The target is a type II toxin-antitoxin system RelE/ParE family toxin from Morganellaceae.

Target sequence: MFELSVIKAAEKEIMKLPAGLKAEMLTGLETLRKYGAFLKEPVVRDLHRDGLKELRIRSHEGCARGVFFFYWGNHIIIVHVFQKKTQKTPKQVLELAHERMKEMIRRLK

Starting antibody Fv: VH: QVQLVQSGAEVKKPGASVKVSCKAFGYTEVSHNIHWVRQAPGQGLEWVGWINLFLGSTNYAQKFQGRVTMTRDTSISTAYMELSRLRSDDTAVYYCARSINPRRALSIWGQGTMVTVSS VL: DIQMTQSPSSVSASVGDRVTIACRASESASKYLNWYQQRPGKAPQLLIYAASRLQSGVPSRFSGSGSGTDFTLTINSLQPEDFATYYCQQGYDLSWTFGGGTKLEIK

Co-folded model of the target and the binder:
């Protein structure tokens, strides 16, 4: 079992999701808190950038992603949430999540 | 600057319930768990449990299972702790506190709420 | 639950002294061991987190060490404002626990 935190920017992103995706995202976050590092494909995908991973969510409204990292202490930090509307933009998403991760680690030191 | 402000002192009779509030002010970058810690007069600190303000999930110390309920209202950034079937040994100052990091440490504390249980 | 045994329960010391307070966990808490200072009539304040890291704004005369089951808080060159009760707390387990406290009295 892990401690899970969502940064304020990611909270706002969750709240902007369509209702079905929002409900599934919140359920997925609870599953992530409970099982953490035991979750693998297809639920969690490694993004291969400094430990960033993504939680994969589906509903009738489409697909959403929650980008997170493991911090020491069995802590999971959610840094970015978005609805996947196109196949493009993985680079822009990854850069945003990476900047948020770096800032959060800096504040936590 | 983050600040936690708690509701005022309460006097209760045995068998009653009490509900203490803890309002969070100021900017935070992450949602954290709000923890409740109590301290009986002249005694040490005792952890009661936590609630996640965003998710609403809770975790209670075994001693309080079945008597404590923690809730929150995200619209006003407020956590609540309700303790039922009060006994005289529940007399204590009840603190809320939170961590601003994943260090599992309580970095910000409320001012405390005295709850007195007497007949 | 991980039980935290704190010693001594009280200590008297003079300004300028070095004071060491011990905390022992019944099973490993890894580095999830924190120290708090509580002055009379006040809420506790975080001093040390992750066993040895100094919280922002805490004087450098405070230091912590240890991991696993054995931890210490050291106050070098004790000051009058250090009169307080000190608590250790583990955050490793799902249920958090505090030590019984150490009351530091200044002679």
């Amino acid at each position: 079992m892990f401690e899970l935190s969502v940064i304020k920017a990611a909270e706002k992103e969750i709240m902007k999701l369509p209702a079905g995706l929002k409900a599934e995202m919140l359920t997925g976050l609870e599953t992530l808190r409970k099982y953490g590092a035991f979750l693998k494909e297809p639920v969690v995908r490694d993004l291969h950038r400094d430990g960033l991973k993504e939680l994969r969510i589906r509903s009738h409204e489409g697909c959403a992603r929650g980008v997170f990292f493991f911090y020491w202490g069995n802590h999971i930090i959610i840094v970015h949430v978005f609805q996947k509307k196109t196949q493009k933009t993985p680079k822009q998403v990854l850069e945003l999540a990476h900047e948020r991760m770096k800032e959060m680690i800096r504040r936590l030191k | 600057q983050v600040q936690l402000v708690q509701s005022g002192a309460e006097v209760k009779k045995p068998g009653a319930s009490v509900k203490v509030s803890c309002k969070a002010f100021g900017y935070t970058e992450v949602s954290h768990n709000i923890h409740w810690v109590r301290q009986a007069p002249g005694q040490g600190l005792e952890w009661v449990g936590w609630i996640n303000l965003f998710l609403g999930s809770t975790n209670y110390a075994q001693k309080f299972q079945g008597r404590v309920t923690m809730t929150r209202d995200t619209s006003i950034s407020t956590a609540y702790m309700e303790l039922s079937r009060l006994r005289s040994d529940d007399t204590a100052v009840y603190y809320c506190a939170r961590s601003i990091n994943p260090r599992r440490a309580l970095s910000i504390w409320g001012q405390g709420t005295m709850v007195t249980v007497s007949s | 639950d991980i039980q935290m045994t704190q010693s001594p329960s009280s200590v008297s010391a003079s300004v300028g002294d070095r004071v060491t307070i011990a905390c022992r966990a019944s099973e490993s808490a890894s580095k999830y061991l924190n120290w708090y200072q509580q002055r009379p009539g006040k809420a506790p304040q975080l001093l040390i987190y992750a066993a040895s890291r100094l919280q922002s704004g805490v004087p450098s005369r405070f230091s912590g060490s240890g991991s696993g089951t054995d931890f210490t808080l050291t106050i070098n060159s004790l000051q009058p404002e250090d009169f307080a009760t000190y608590y250790c707390q583990q955050g490793y387990d799902l249920s958090w626990t505090f030590g019984g406290g150490t009351k530091l009295e200044i002679k």

All structures and binding changes here are computational predictions, unconfirmed by measurement.

Q: Numbering each chain sequentially, with H: for heavy, L: for light and no prefix for the target, what do H:N33L and L:Y32H do?

A: They are predicted to be harmful, so the starting design remains the baseline. There, H:Asn33 grazes Glu3 and L:Tyr32 rests against Trp72 and Gly73. The variant cannot be placed reliably, and neither mutation can be singled out.

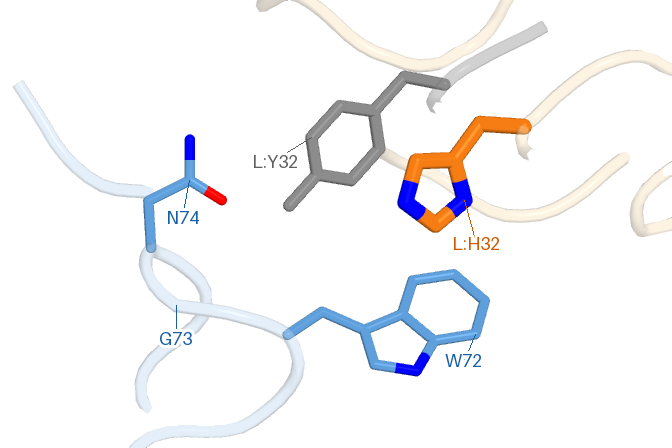
L:Y32H near Trp72, Gly73 and Asn74, with the old side chain gray, the new one orange and target residues blue. These views use one predicted model apiece and draw its polar contacts as dashes; the text follows the consensus of the predictions, so the two can differ.

Q: What happens with H:S31M and H:L55R?

A: A large loss is predicted. H:Ser31 hydrogen-bonds to the target strand at Ser5 and Val6, while H:Leu55 brushes Leu4, Leu26 and Leu29. No dependable structure emerges, but methionine may crowd the strand, and arginine's charge may suit those leucines poorly.

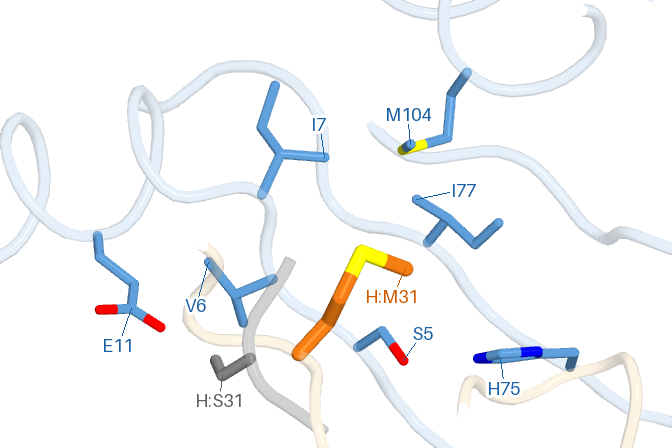
H:S31M laid onto the earlier pose, near Ser5, Val6 and Ile7.

Q: How does H:N52G fare?

A: It is predicted to diminish binding. Glycine gives up a faint contact with Leu4, although H:Asn101 now meets Glu3 and His75, and H:Pro102 reaches Trp72. These contacts do not explain the loss; perhaps glycine loosens CDR-H2.

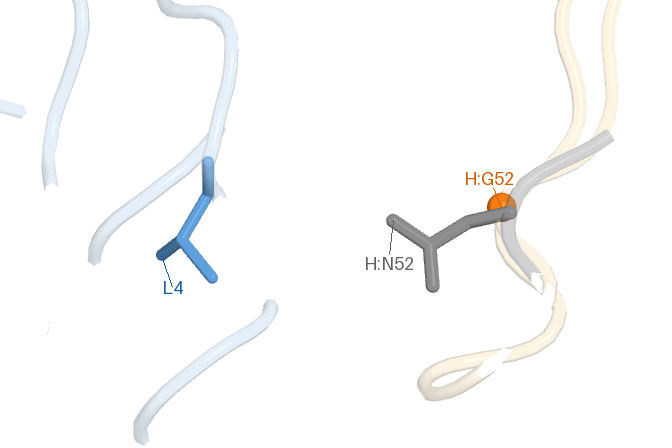
H:N52G beside Leu4.

Q: What about H:V30I with H:F54K?

A: This variant is far less likely to bind, by the model, and its placement is uncertain. In the baseline, H:Val30 touches Ile7 and Met104, and H:Phe54 lies against the helical residues Glu11, Ile14, Met15 and Leu26. Lysine plausibly mismatches that largely nonpolar patch, though the bulkier isoleucine may contribute.

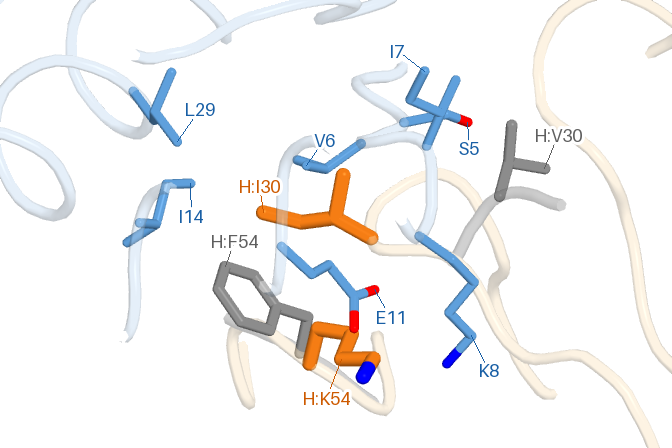
H:V30I and H:F54K laid onto the earlier pose, near Ile7, Glu11 and Ile14.

Q: What do H:S31F and H:P102W do?

A: They are predicted to destabilize the complex. Small H:Ser31 sits against the strand, and H:Pro102 in CDR-H3 nestles against Tyr71, His75 and Leu108. Large rings could overfill either site, but there is no trustworthy pose to check.

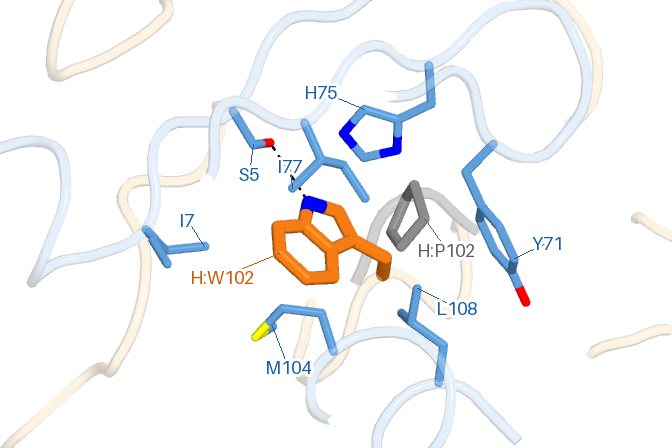
H:P102W near Tyr71, His75 and Leu108.

Q: How do H:F54Y and L:R53Y compare with the baseline?

A: They give a predicted loss, with no clear binding geometry. Tyrosine adds a hydroxyl to the ring that faced Ile14 and Met15, which may be costly to bury. L:Arg53 only skims Lys109, but its replacement could also matter.

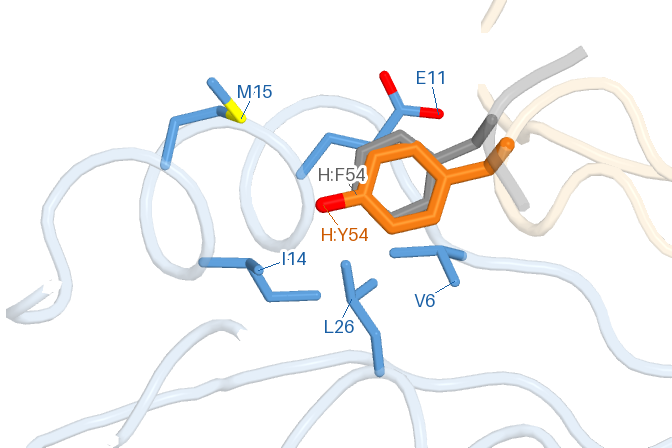
H:F54Y near Ile14, Met15 and Leu26.

Q: What follows from H:F54D and H:P102G?

A: The pair is predicted to be very harmful, and the new contacts cannot be assigned. Aspartate would put a negative charge near Glu11 and its nonpolar neighbours, while glycine removes the ring that met Tyr71 and His75. Either could undermine packing.

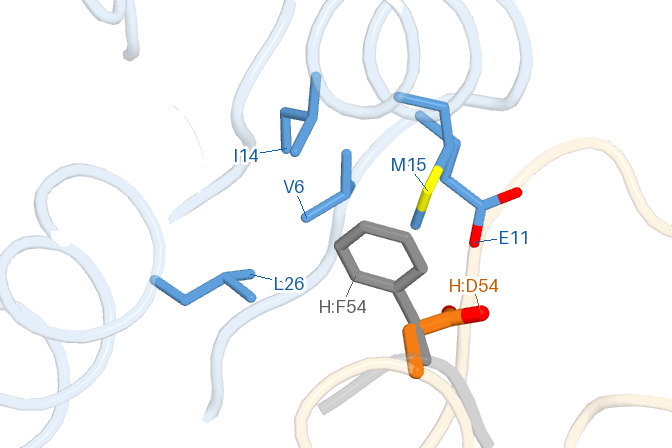
H:F54D near Glu11, Ile14 and Met15.

Q: What if H:H32S accompanies L:Y32H?

A: This is a predicted gain, and both mutations enter the baseline. Neither H:His32 nor H:Ser32 steadily touches the target. L:His32 keeps the contact with Gly73 but not Trp72, and H:Ser31 loses a hydrogen bond to the Val6 backbone, so these changes leave the gain unexplained. Since L:Y32H also appeared in a losing pair, its companion seems to matter.

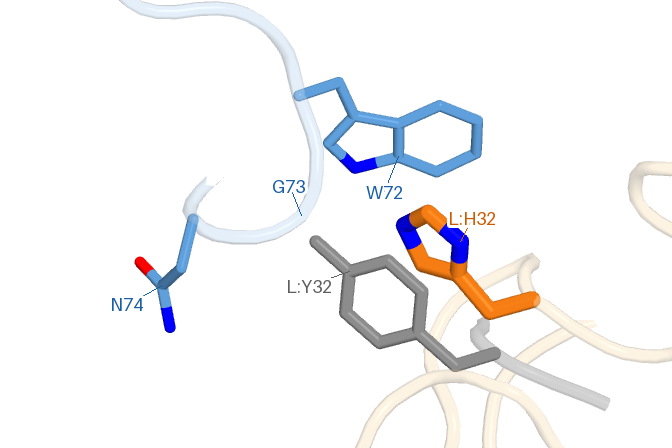
L:Y32H beside Trp72, Gly73 and Asn74.

Q: What does H:N101E do?

A: It is predicted to be harmless but no better, and is not kept. Asparagine lightly touches Arg107 and Leu108, whereas glutamate lies against Arg107 and forms a salt bridge. The cost of stripping water from the charges may cancel their attraction.

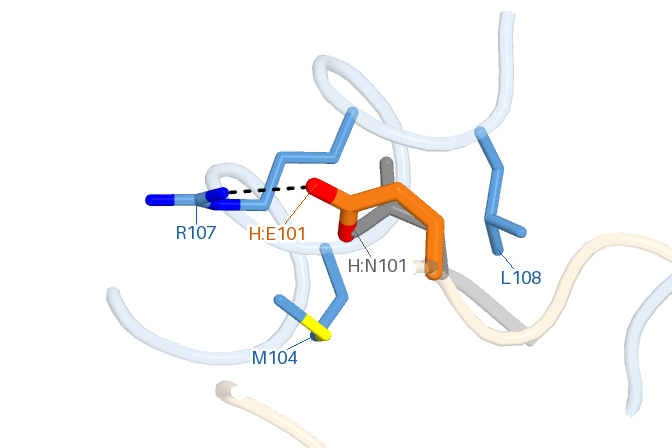
H:N101E near Met104, Arg107 and Leu108.

Q: How do H:F54H and L:L94K fare?

A: They are predicted to diminish binding sharply, leaving no credible pose. H:Phe54 covers Glu11, Ile14 and Met15, and L:Leu94 leans on Met1. Every replacement of H:Phe54 so far is more polar and accompanies a loss, suggesting a need for a hydrophobic ring, though none was made alone.

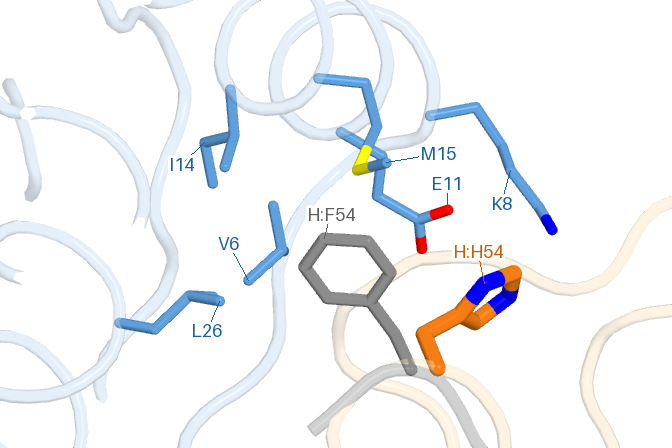
H:F54H laid onto the earlier pose, near Glu11, Ile14 and Met15.

Q: What about H:S31H alone?

A: Predicted binding is about unchanged, and serine stays. Histidine retains a hydrogen bond to Glu11 and presses against Lys8 and Glu11, but the backbone pairing with Val6 disappears. This looks like an even trade, so size alone seems not to exclude a residue here.

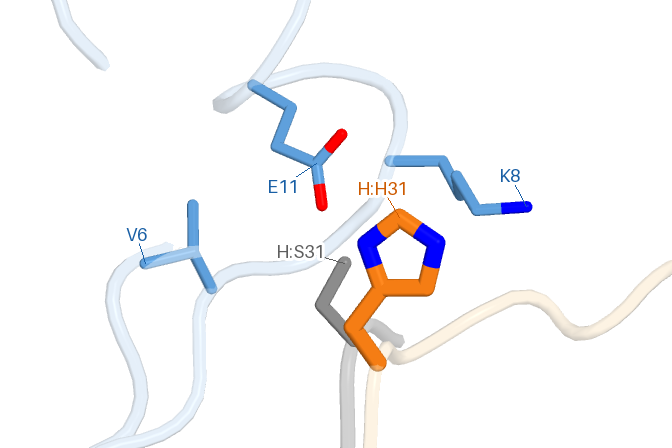
H:S31H near Val6, Lys8 and Glu11.

Q: What comes of H:E29V with H:R103I?

A: The variant is about as likely to bind, by the model, and the baseline stands. H:Val29 loses the Arg107 salt bridge but keeps the backbone bond to Lys8 and touches Met104 and Arg107. H:Ile103 trades a hydrogen bond to the Leu108 backbone for glancing contact with Glu3 and His75. Neither charge appears essential, at least when both go together.

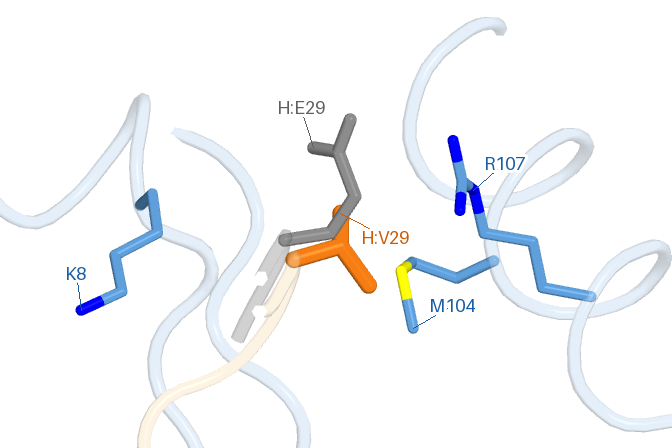
H:E29V near Lys8, Met104 and Arg107.

Q: What do H:P102N and H:R104N do?

A: They are predicted to be harmful. H:Asn102 still meets His75 and Leu108 and hydrogen-bonds to Ser5 and His75, but loses Ile77. H:Asn104 gives up arginine's salt bridge with Glu3 and its bonds to the Gly73 and Asn74 backbone. Lost charge, reach or proline rigidity may outweigh the additions, which include H:Phe54 touching Val6.

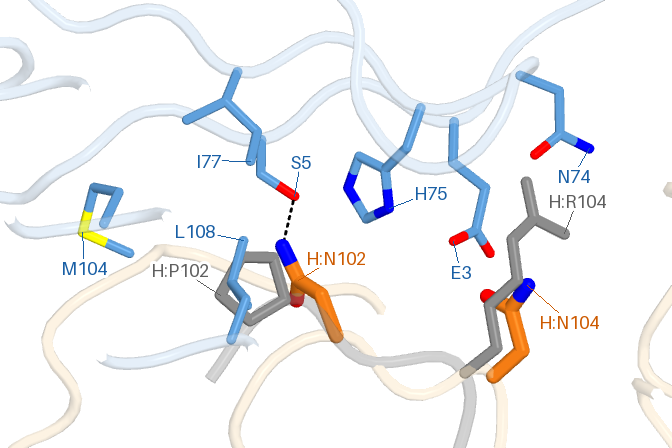
H:P102N and H:R104N near Glu3, Ser5, Asn74 and His75.

Q: How does L:L94G fare?

A: It is predicted to boost binding and joins the baseline. Glycine drops leucine's contact with Met1, and H:Val30 loses Ile7, so the contacts offer no explanation. A smaller, more flexible residue may let CDR-L3 sit more easily beside the target's N-terminus.

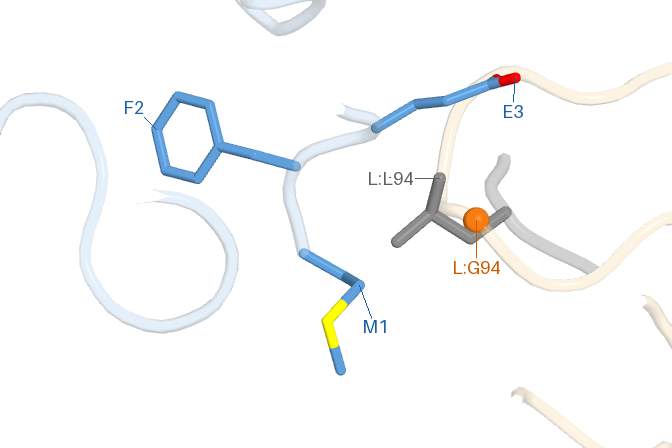
L:L94G near Met1, Phe2 and Glu3.

Q: What happens with H:N52H and the reversal L:H32Y?

A: The result is a predicted loss. H:His52 turns a faint Leu4 contact into a hydrogen bond to its backbone, H:Val30 gains Val6 and Ile7, and H:Leu55 gains Leu29. However, L:Tyr32 only grazes Trp72 and Asn74, where histidine had come to rest against Trp72, and H:Arg104 loses its Glu3 salt bridge. Those losses may outweigh the new contacts.

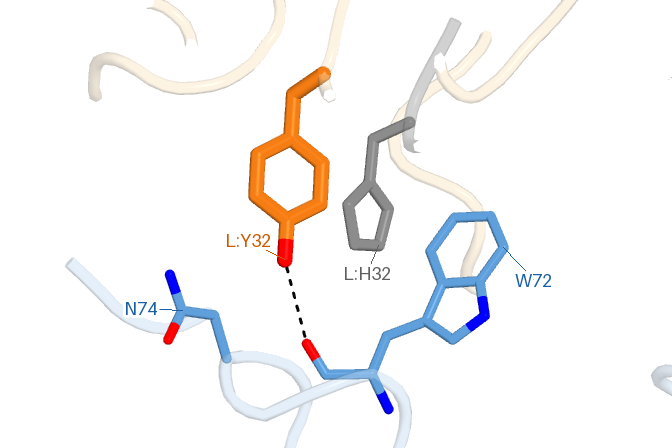
L:H32Y beside Trp72 and Asn74.

Q: What about L:D93G with L:W96Y?

A: They are predicted to stabilize the complex, and both are carried forward. L:Trp96 scarcely reaches Glu3, whereas L:Tyr96 lies against it and donates a hydrogen bond. H:Ser31 also regains its backbone bond to Ser5. L:Gly93, like the aspartate, only brushes Met1. The tyrosine hydroxyl is a plausible cause, but the two mutations are not separated.

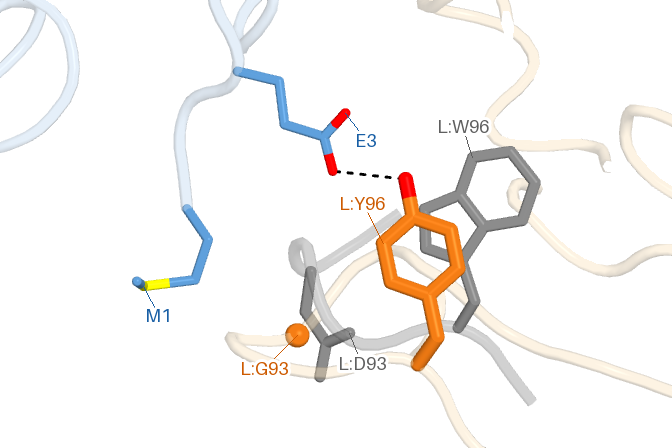
L:W96Y and L:D93G near Met1 and Glu3.

Q: What do H:N101T and L:H32Y do together?

A: They are predicted to be neutral and are not adopted. Threonine firms up a light contact with Leu108, while tyrosine keeps Trp72 and adds a hydrogen bond to Asn74. The contacts do not explain why no benefit follows.

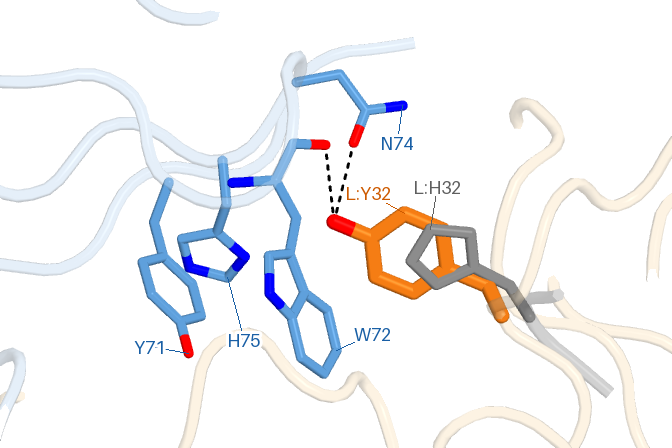
L:H32Y near Tyr71, Trp72, Asn74 and His75.

The best design carries H:H32S, L:Y32H, L:D93G, L:L94G and L:W96Y. By the model, it is far more likely to bind than the start, and its interface is confidently predicted.

Final sequence: VH: QVQLVQSGAEVKKPGASVKVSCKAFGYTEVSSNIHWVRQAPGQGLEWVGWINLFLGSTNYAQKFQGRVTMTRDTSISTAYMELSRLRSDDTAVYYCARSINPRRALSIWGQGTMVTVSS VL: DIQMTQSPSSVSASVGDRVTIACRASESASKHLNWYQQRPGKAPQLLIYAASRLQSGVPSRFSGSGSGTDFTLTINSLQPEDFATYYCQQGYGGSYTFGGGTKLEIK

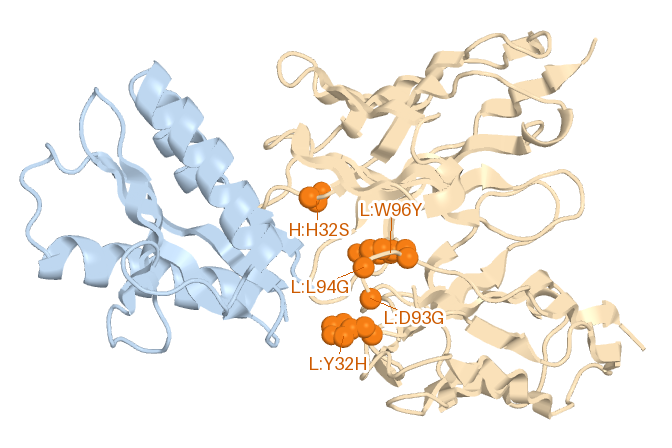
The final complex, with the target pale blue, the binder pale orange and side chains that differ from the start as orange spheres.

The predictions favor a binder that pairs CDR-H1 with the target backbone, through H:Ser31 at Ser5 and Val6 and H:Glu29 at Lys8. Around this they favor nonpolar packing: H:Val30 against Ile7 and Met104, the H:Phe54 ring against Ile14 and Met15, and compact H:Pro102 against Tyr71 and His75. Glu3 is best served by a positive charge and hydrogen-bond donors, supplied by H:Arg104, L:Tyr96 and H:Asn33. L:His32 and L:Ala50 meet Trp72, and L:Gly94 is preferred over leucine near Met1.

They disfavor glycine in place of H:Asn52 and, on the weaker evidence of paired mutations, polar replacements for H:Phe54, substitutions at H:Pro102 and loss of the salt bridge from H:Arg104 to Glu3. Extra contacts alone, even a salt bridge to Arg107, do not ensure a predicted gain.